# Changing a minibinder against a DUF2867 domain-containing protein

The target is a DUF2867 domain-containing protein: MTTATETQVPDLVAELGLLDRVDYEDAYTVSTGASRTPEQWLRAFLEGAPRWFQLPWAGLGKALLGAKFGPVTPTPGYVLGWKILHQGNDSFAVGLDSSAGLRARLIAVTAPGRVVVATLIALDTPYARNAWPVIRRGHRFFAPYLLRRAASR

The starting binder: MEEFAFSERYLRRLERFFRRLLRRHPEATRRVAAADRGGSLSELFAEVEGGEEVFVIFLLFFAIEFLRLLRIYRRVRRAERRRRRRRRR

A model of the two together, with the target as the first chain:
Amino acid sequence: MTTATETQVPDLVAELGLLDRVDYEDAYTVSTGASRTPEQWLRAFLEGAPRWFQLPWAGLGKALLGAKFGPVTPTPGYVLGWKILHQGNDSFAVGLDSSAGLRARLIAVTAPGRVVVATLIALDTPYARNAWPVIRRGHRFFAPYLLRRAASR
Amino acid sequence: MEEFAFSERYLRRLERFFRRLLRRHPEATRRVAAADRGGSLSELFAEVEGGEEVFVIFLLFFAIEFLRLLRIYRRVRRAERRRRRRRRR
């Protein structure tokens, strides 16, 4: 019940037009009895992680990718510096761009008894394309971890 | 690729910090590096989950990832400088 598993990115995510080109995508799902909105799920996913986990990851993004975080303190329009791009009844999306040309989108999608967190990536430069395989390994471990953690709280 | 990274001074400070961290934990670093090469990081993290050891294992994994990415960053920067010099000749 607490295991997050890889699934297909829901079709509705493409309809949101979050990226003009998607070079990588994945999605993780968990069964849940919780009555959270998609926004509450994405906030639990991002904001619920411990700071010793959040800060090194954000630091790497800033130092070696030039991640363009917005305000990381509670600010309308942002979730931990990720810009809110879409707010719907069944989906909620945020985005983060970088000077390296790695553009990321995170989307929470709710359905009866389950939640999906999808990730979309665009890679605009040779550096971003070389860096992504390194970043992807961490991402593919931590995304299901954070989702499982959010579901257990 | 524009001016998006911290200055080389700051990158060298971060590099020294992470190299020191790895040196202070040689056995754990070898475990993480081997698990990473063998594709068994999930098993390693599951083995230590629930204890304070998971924090150290995470930081060592992160240090390894940072140093790998830094090497890529420097390689691409050098290649860009060479291309810019050729265009100006």

All structures and shifts in binding here are computed predictions, unconfirmed by measurement.

## E2V

Binder E2 sits in the N-terminal loop, making no lasting contact with the target. So, E2V: good idea or bad idea? Neither, really. Predicted binding holds steady, and the starting binder remains the parent sequence. V2 reaches target A100 while binder F4 leaves target S99, so gain and loss may cancel.

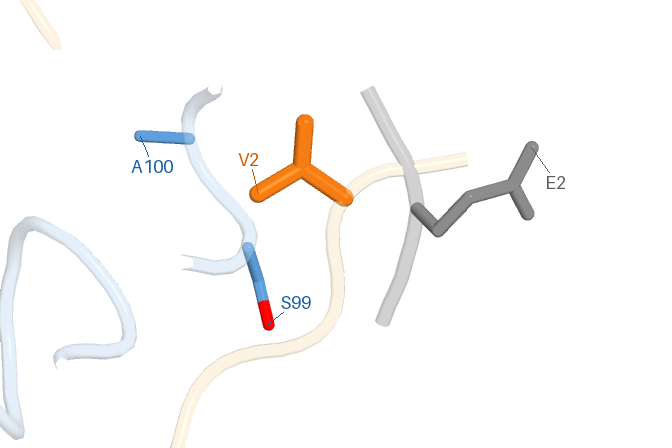
E2V near target S99 and A100, with the old side chain gray, the new one orange and target residues blue. Throughout, dashed lines are the polar contacts of just the one model drawn; the discussion ignores those that don't recur across predictions.

## L69Y

Binder L69, in helix 4, nestles among target L60, L64, A131 and I135. Following L69Y, how does the variant compare with the parent sequence? It is predicted to bind far worse, and leucine stays. No reliable bound arrangement emerges, plausibly because this nonpolar hollow cannot accommodate a larger ring with a polar hydroxyl.

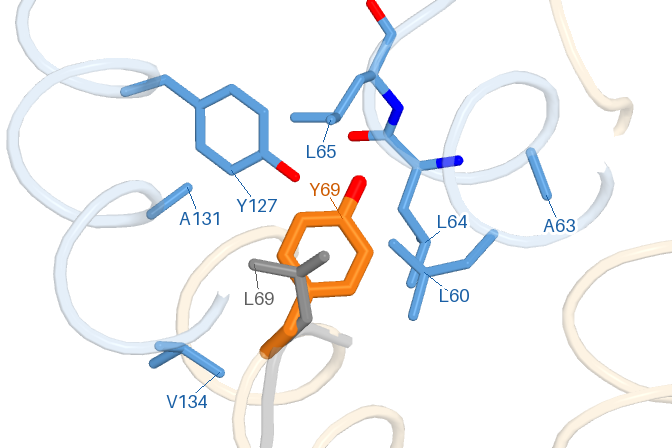
L69Y laid onto the earlier design's pose, among target L60, L64, A131 and V134.

## F61V+Y73I

In binder helix 4, F61 rests on target G138 and F142, and Y73 on target L64 and Y127. Where should F61V+Y73I rank against the parent sequence? Far below it in predicted binding, so both changes are dropped. The variant cannot be placed with confidence. Smaller, β-branched side chains may leave gaps and suit the helix poorly, though neither change can be singled out.

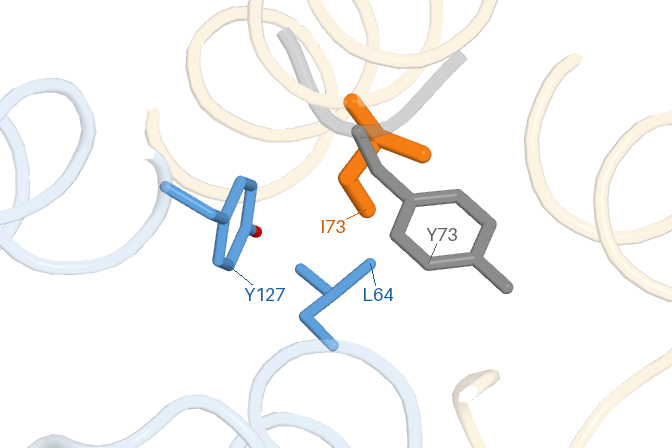
Y73I beside target L64 and Y127.

## D36H+Y73R

Binder D36, in helix 2, holds target R137 through a salt bridge and a backbone hydrogen bond, while Y73 meets target L64 and Y127. Tighter or looser after D36H+Y73R? Neither, by prediction, and the parent sequence stands. H36 now simply leans on target R137, R73 keeps only target Y127, and binder F4 leaves target S99. The salt bridge appears dispensable in this combination.

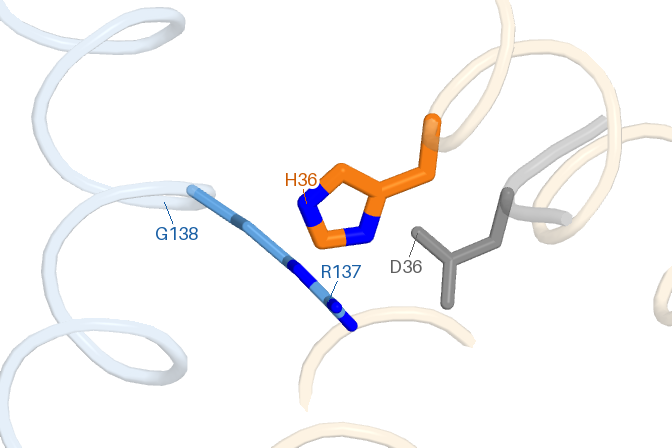
D36H beside target R137 and G138.

## F4W+I72M

Binder loop residue F4 touches target L64, L65, S99, A100 and Y127; I72, in helix 4, touches target Y127 and N130. Would F4W+I72M be expected to raise or lower binding? Lower it, most likely, so neither is kept. W4 retains its neighbors and adds target G66, but M72 loses target Y127. That loss, or the bulk of tryptophan, could be responsible.

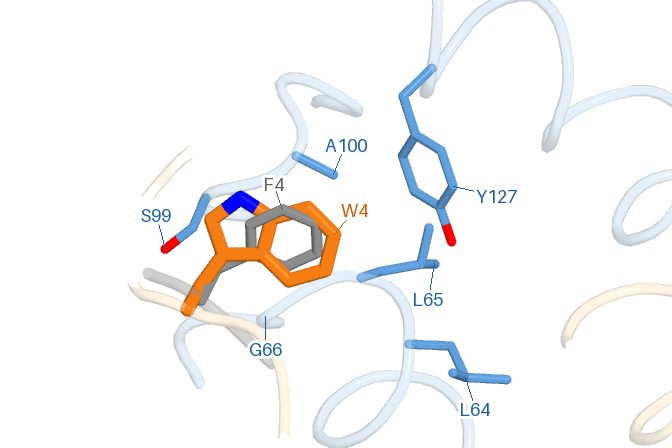
F4W among target L64, L65, G66, S99, A100 and Y127.

## F6M

Farther along the binder's loop, F6 lies against target K62 and A63. Is F6M a good idea or a bad one? A good one: predicted affinity rises, and this becomes the parent sequence. M6 keeps both contacts and adds a hydrogen bond between its backbone and that of target A63. Binder F4 bonds likewise to target G66, and binder L11 reaches target L64. Flexible methionine may let the loop settle closer.

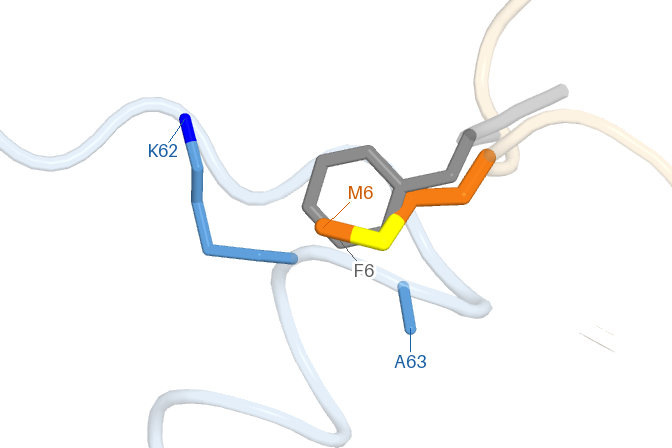
F6M beside target K62 and A63.

## F45Y+L70Y+Y73I

Binder F45, in helix 3, touches target F141. In helix 4, L70 and Y73 share target L64, with Y73 also meeting target Y127. How does F45Y+L70Y+Y73I compare with the parent sequence? It is predicted to bind worse and is set aside. Y45 adds target W52 and Y145, and I73 keeps both neighbors, but Y70 loses steady contact. Although binder L41, V54 and L69 also gain contacts, poorer packing around target L64 may outweigh them.

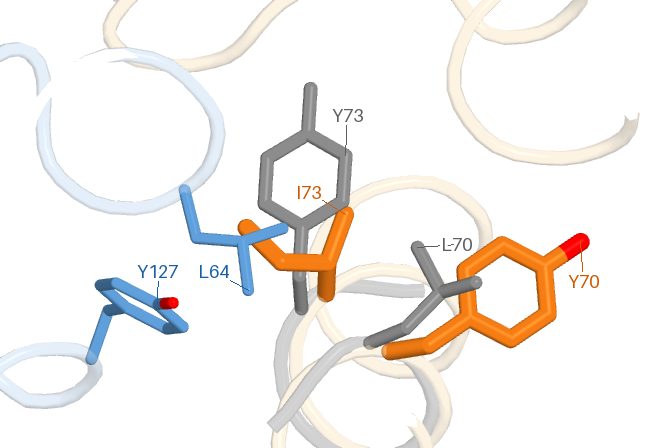
Y73I and L70Y near target L64 and Y127.

## F4R

Binder F4 still sits among target L64, L65, S99, A100 and Y127, its backbone bonded to target G66. Where should F4R rank? Below the parent sequence in predicted binding, so phenylalanine stays. R4 finds no stable partner, binder M6 loses its hydrogen bond, and binder L70 leaves target L64. A charge seems ill suited to this largely nonpolar patch.

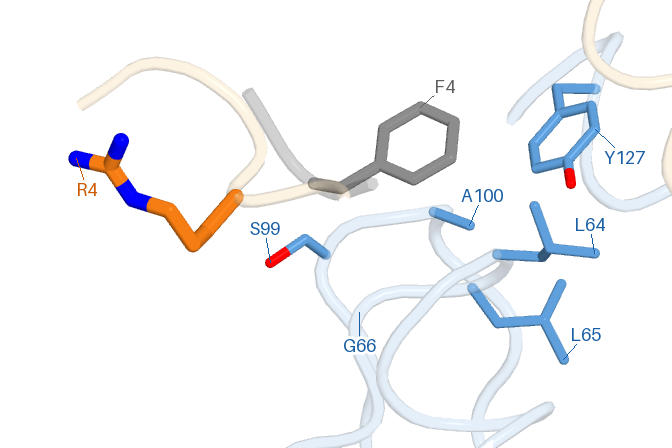
F4R near target L64, L65, G66, S99, A100 and Y127.

## L11I+F58W

Binder L11, in helix 1, touches target L64, while F58, in helix 4, sits among target W52, F53, P56, W57 and F142. Tighter or looser after L11I+F58W? Looser, as modelled, and the pair is dropped. W58 keeps the same neighbors, but I11 only grazes target L64, binder Y73 leaves it, and binder F4 loses its hydrogen bond. Even conservative changes in shape can apparently disturb the fit.

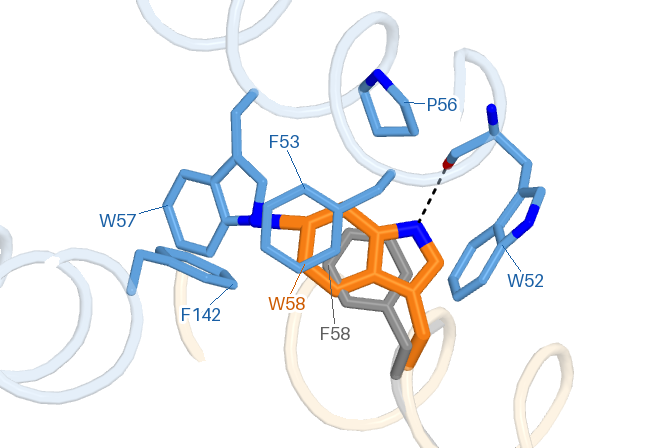
F58W among target W52, F53, P56, W57 and F142.

## S42G+F62K

Binder S42, in helix 3, meets target F141; F62, in helix 4, covers target P56, W57 and L60. Should we expect S42G+F62K to raise or lower binding? Raise it, most likely, and both join the parent sequence.

G42 hardly reaches target F141, and binder K62 keeps only target L60. Elsewhere, binder F18, F45 and V54 gain target L60, F142 and W52, respectively, while the loop's backbone hydrogen bonds and the L11 contact disappear. The helices may be settling differently, but the contacts do not clearly explain the gain.

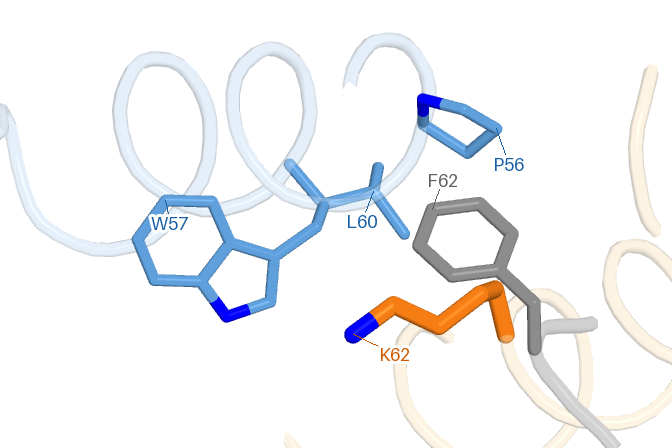
F62K beside target P56, W57 and L60.

## V54L+F66M+V76T

Along binder helix 4, V54 touches target W52, F66 target L60 and L64, and V76 target Y127. What about V54L+F66M+V76T: good idea or bad? Bad; predicted binding drops sharply, and none is kept. With no dependable complex to inspect, we can only suspect that disturbing three nonpolar contacts along one helix is too much.

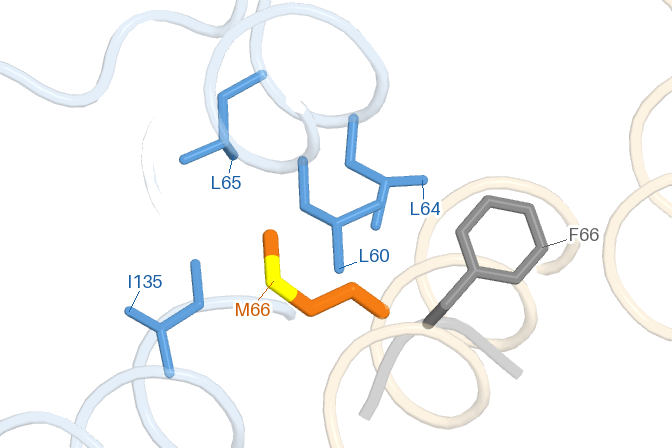
F66M laid onto the earlier design's pose, near target L60, L64, L65 and I135.

## R37A+Y73H

Binder R37, in helix 2, has no regular target partner, and Y73 now touches only target Y127. Following R37A+Y73H, how does the variant compare? It is predicted to bind far worse than the parent sequence, which stays. Its placement is uncertain. Histidine may pack less well than tyrosine, or R37 may matter indirectly.

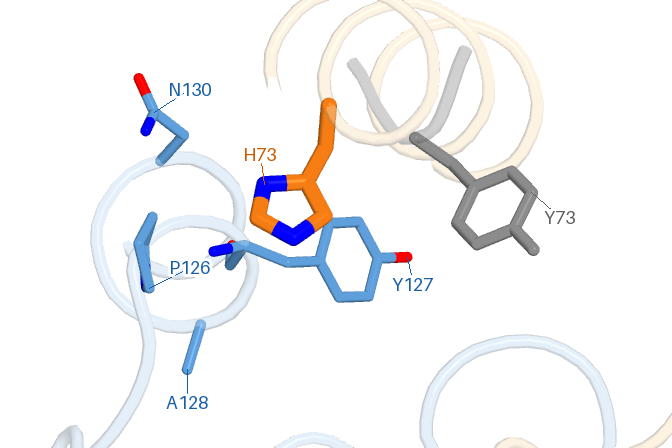
Y73H laid onto the earlier design's pose, near target P126, Y127, A128 and N130.

## E2V+A5P+V76F

Binder loop residues E2 and A5 make no lasting target contact, while V76 rests on target Y127. Where should E2V+A5P+V76F rank? Above the parent sequence in predicted binding, and all three carry forward.

V2 reaches target A100 and T125, P5 stays free, and F76 spans target P126, Y127 and N130. Binder E65 and L69 gain target L60, and Y73 regains target L64, although F4 leaves target L64, L65 and S99. The broader ring may help, and proline may stiffen the loop. E2V alone looked neutral earlier, but the credit here belongs to the combination.

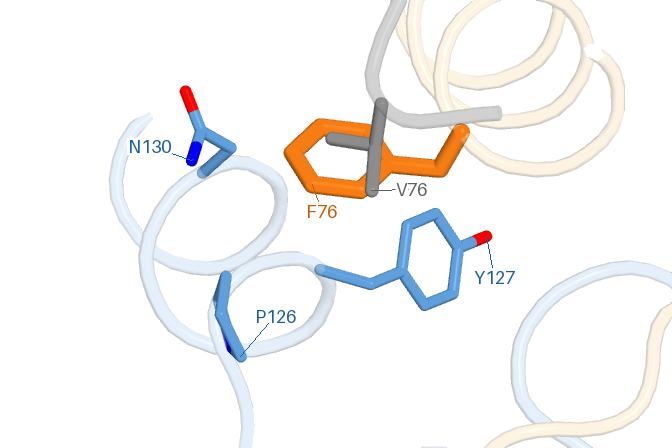
V76F beside target P126, Y127 and N130.

## D36H+K62F

Binder D36 still pairs with target R137, and binder K62 now touches target P56. Tighter or looser after D36H+K62F? Neither, really: computed binding is similar, and the parent sequence stands. H36 keeps the backbone hydrogen bond without the salt bridge. F62 again covers target P56, W57 and L60, but binder F45, V54 and E65 lose contacts as L41, F58 and F61 gain others. These may be two comparable ways to pack.

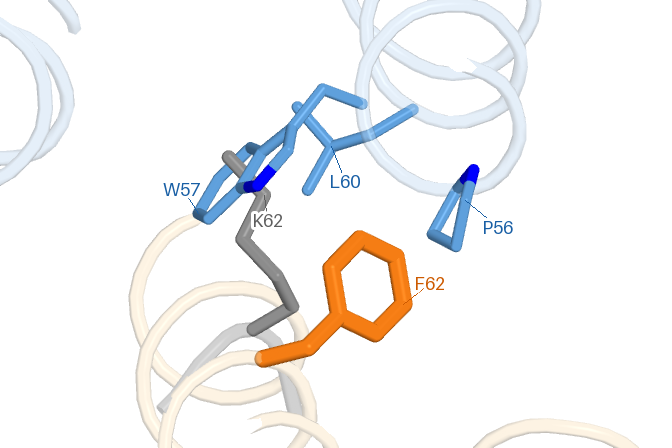
K62F beside target P56, W57 and L60.

## E3D+F58R+Y73H

Binder E3, in the loop, has no steady partner; F58 sits among target W52, F53, P56 and F142; and Y73 meets target L64 and Y127. Would E3D+F58R+Y73H be expected to raise or lower binding? Lower it, most likely, so it is discarded. D3 gains a backbone hydrogen bond to target S99, and H73 keeps both neighbors. R58 leaves the aromatic cluster and hydrogen-bonds to target Y145, close to target R149. Lost packing and charge repulsion are plausible causes, though F58R is not tested alone.

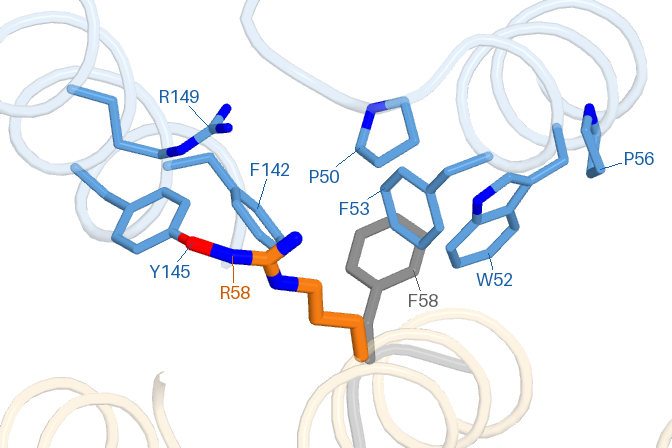
F58R among target W52, F53, P56, F142, Y145 and R149.

## What this target wants from a binder

The best design carries E2V+A5P+F6M+S42G+F62K+V76F and is predicted to bind far better than the start: MVEFPMSERYLRRLERFFRRLLRRHPEATRRVAAADRGGSLGELFAEVEGGEEVFVIFLLFKAIEFLRLLRIYRRFRRAERRRRRRRRR

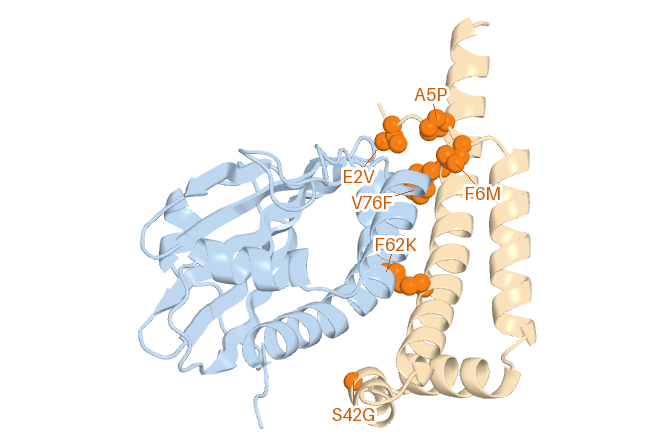
The final complex, with the target pale blue, the binder pale orange and side chains that differ from the start as orange spheres.

The predictions favor a long, mostly nonpolar face on binder helix 4. At one end, V54, F55, F58 and F61, joined by F45 from helix 3, meet the target's aromatic W52, F53, F141 and F142. In the middle, binder F66 and L69 cover target L64, with leucine strongly preferred to tyrosine at 69. At the other end, binder I72, Y73 and F76 surround target Y127. In the binder's loop, the predictions favor phenylalanine over arginine at 4 and methionine over phenylalanine at 6.

Binder D36 and E49 form salt bridges with target R137 and R148, though the first appears replaceable. Binder position 62 accommodates lysine or phenylalanine in the combinations tried.

The predictions argue against crowding binder position 69 and probably against placing a charge at 58. Every variant with isoleucine or histidine at 73 fares worse, while one with arginine holds level. Each carries other changes, so the preference for a long side chain there remains tentative.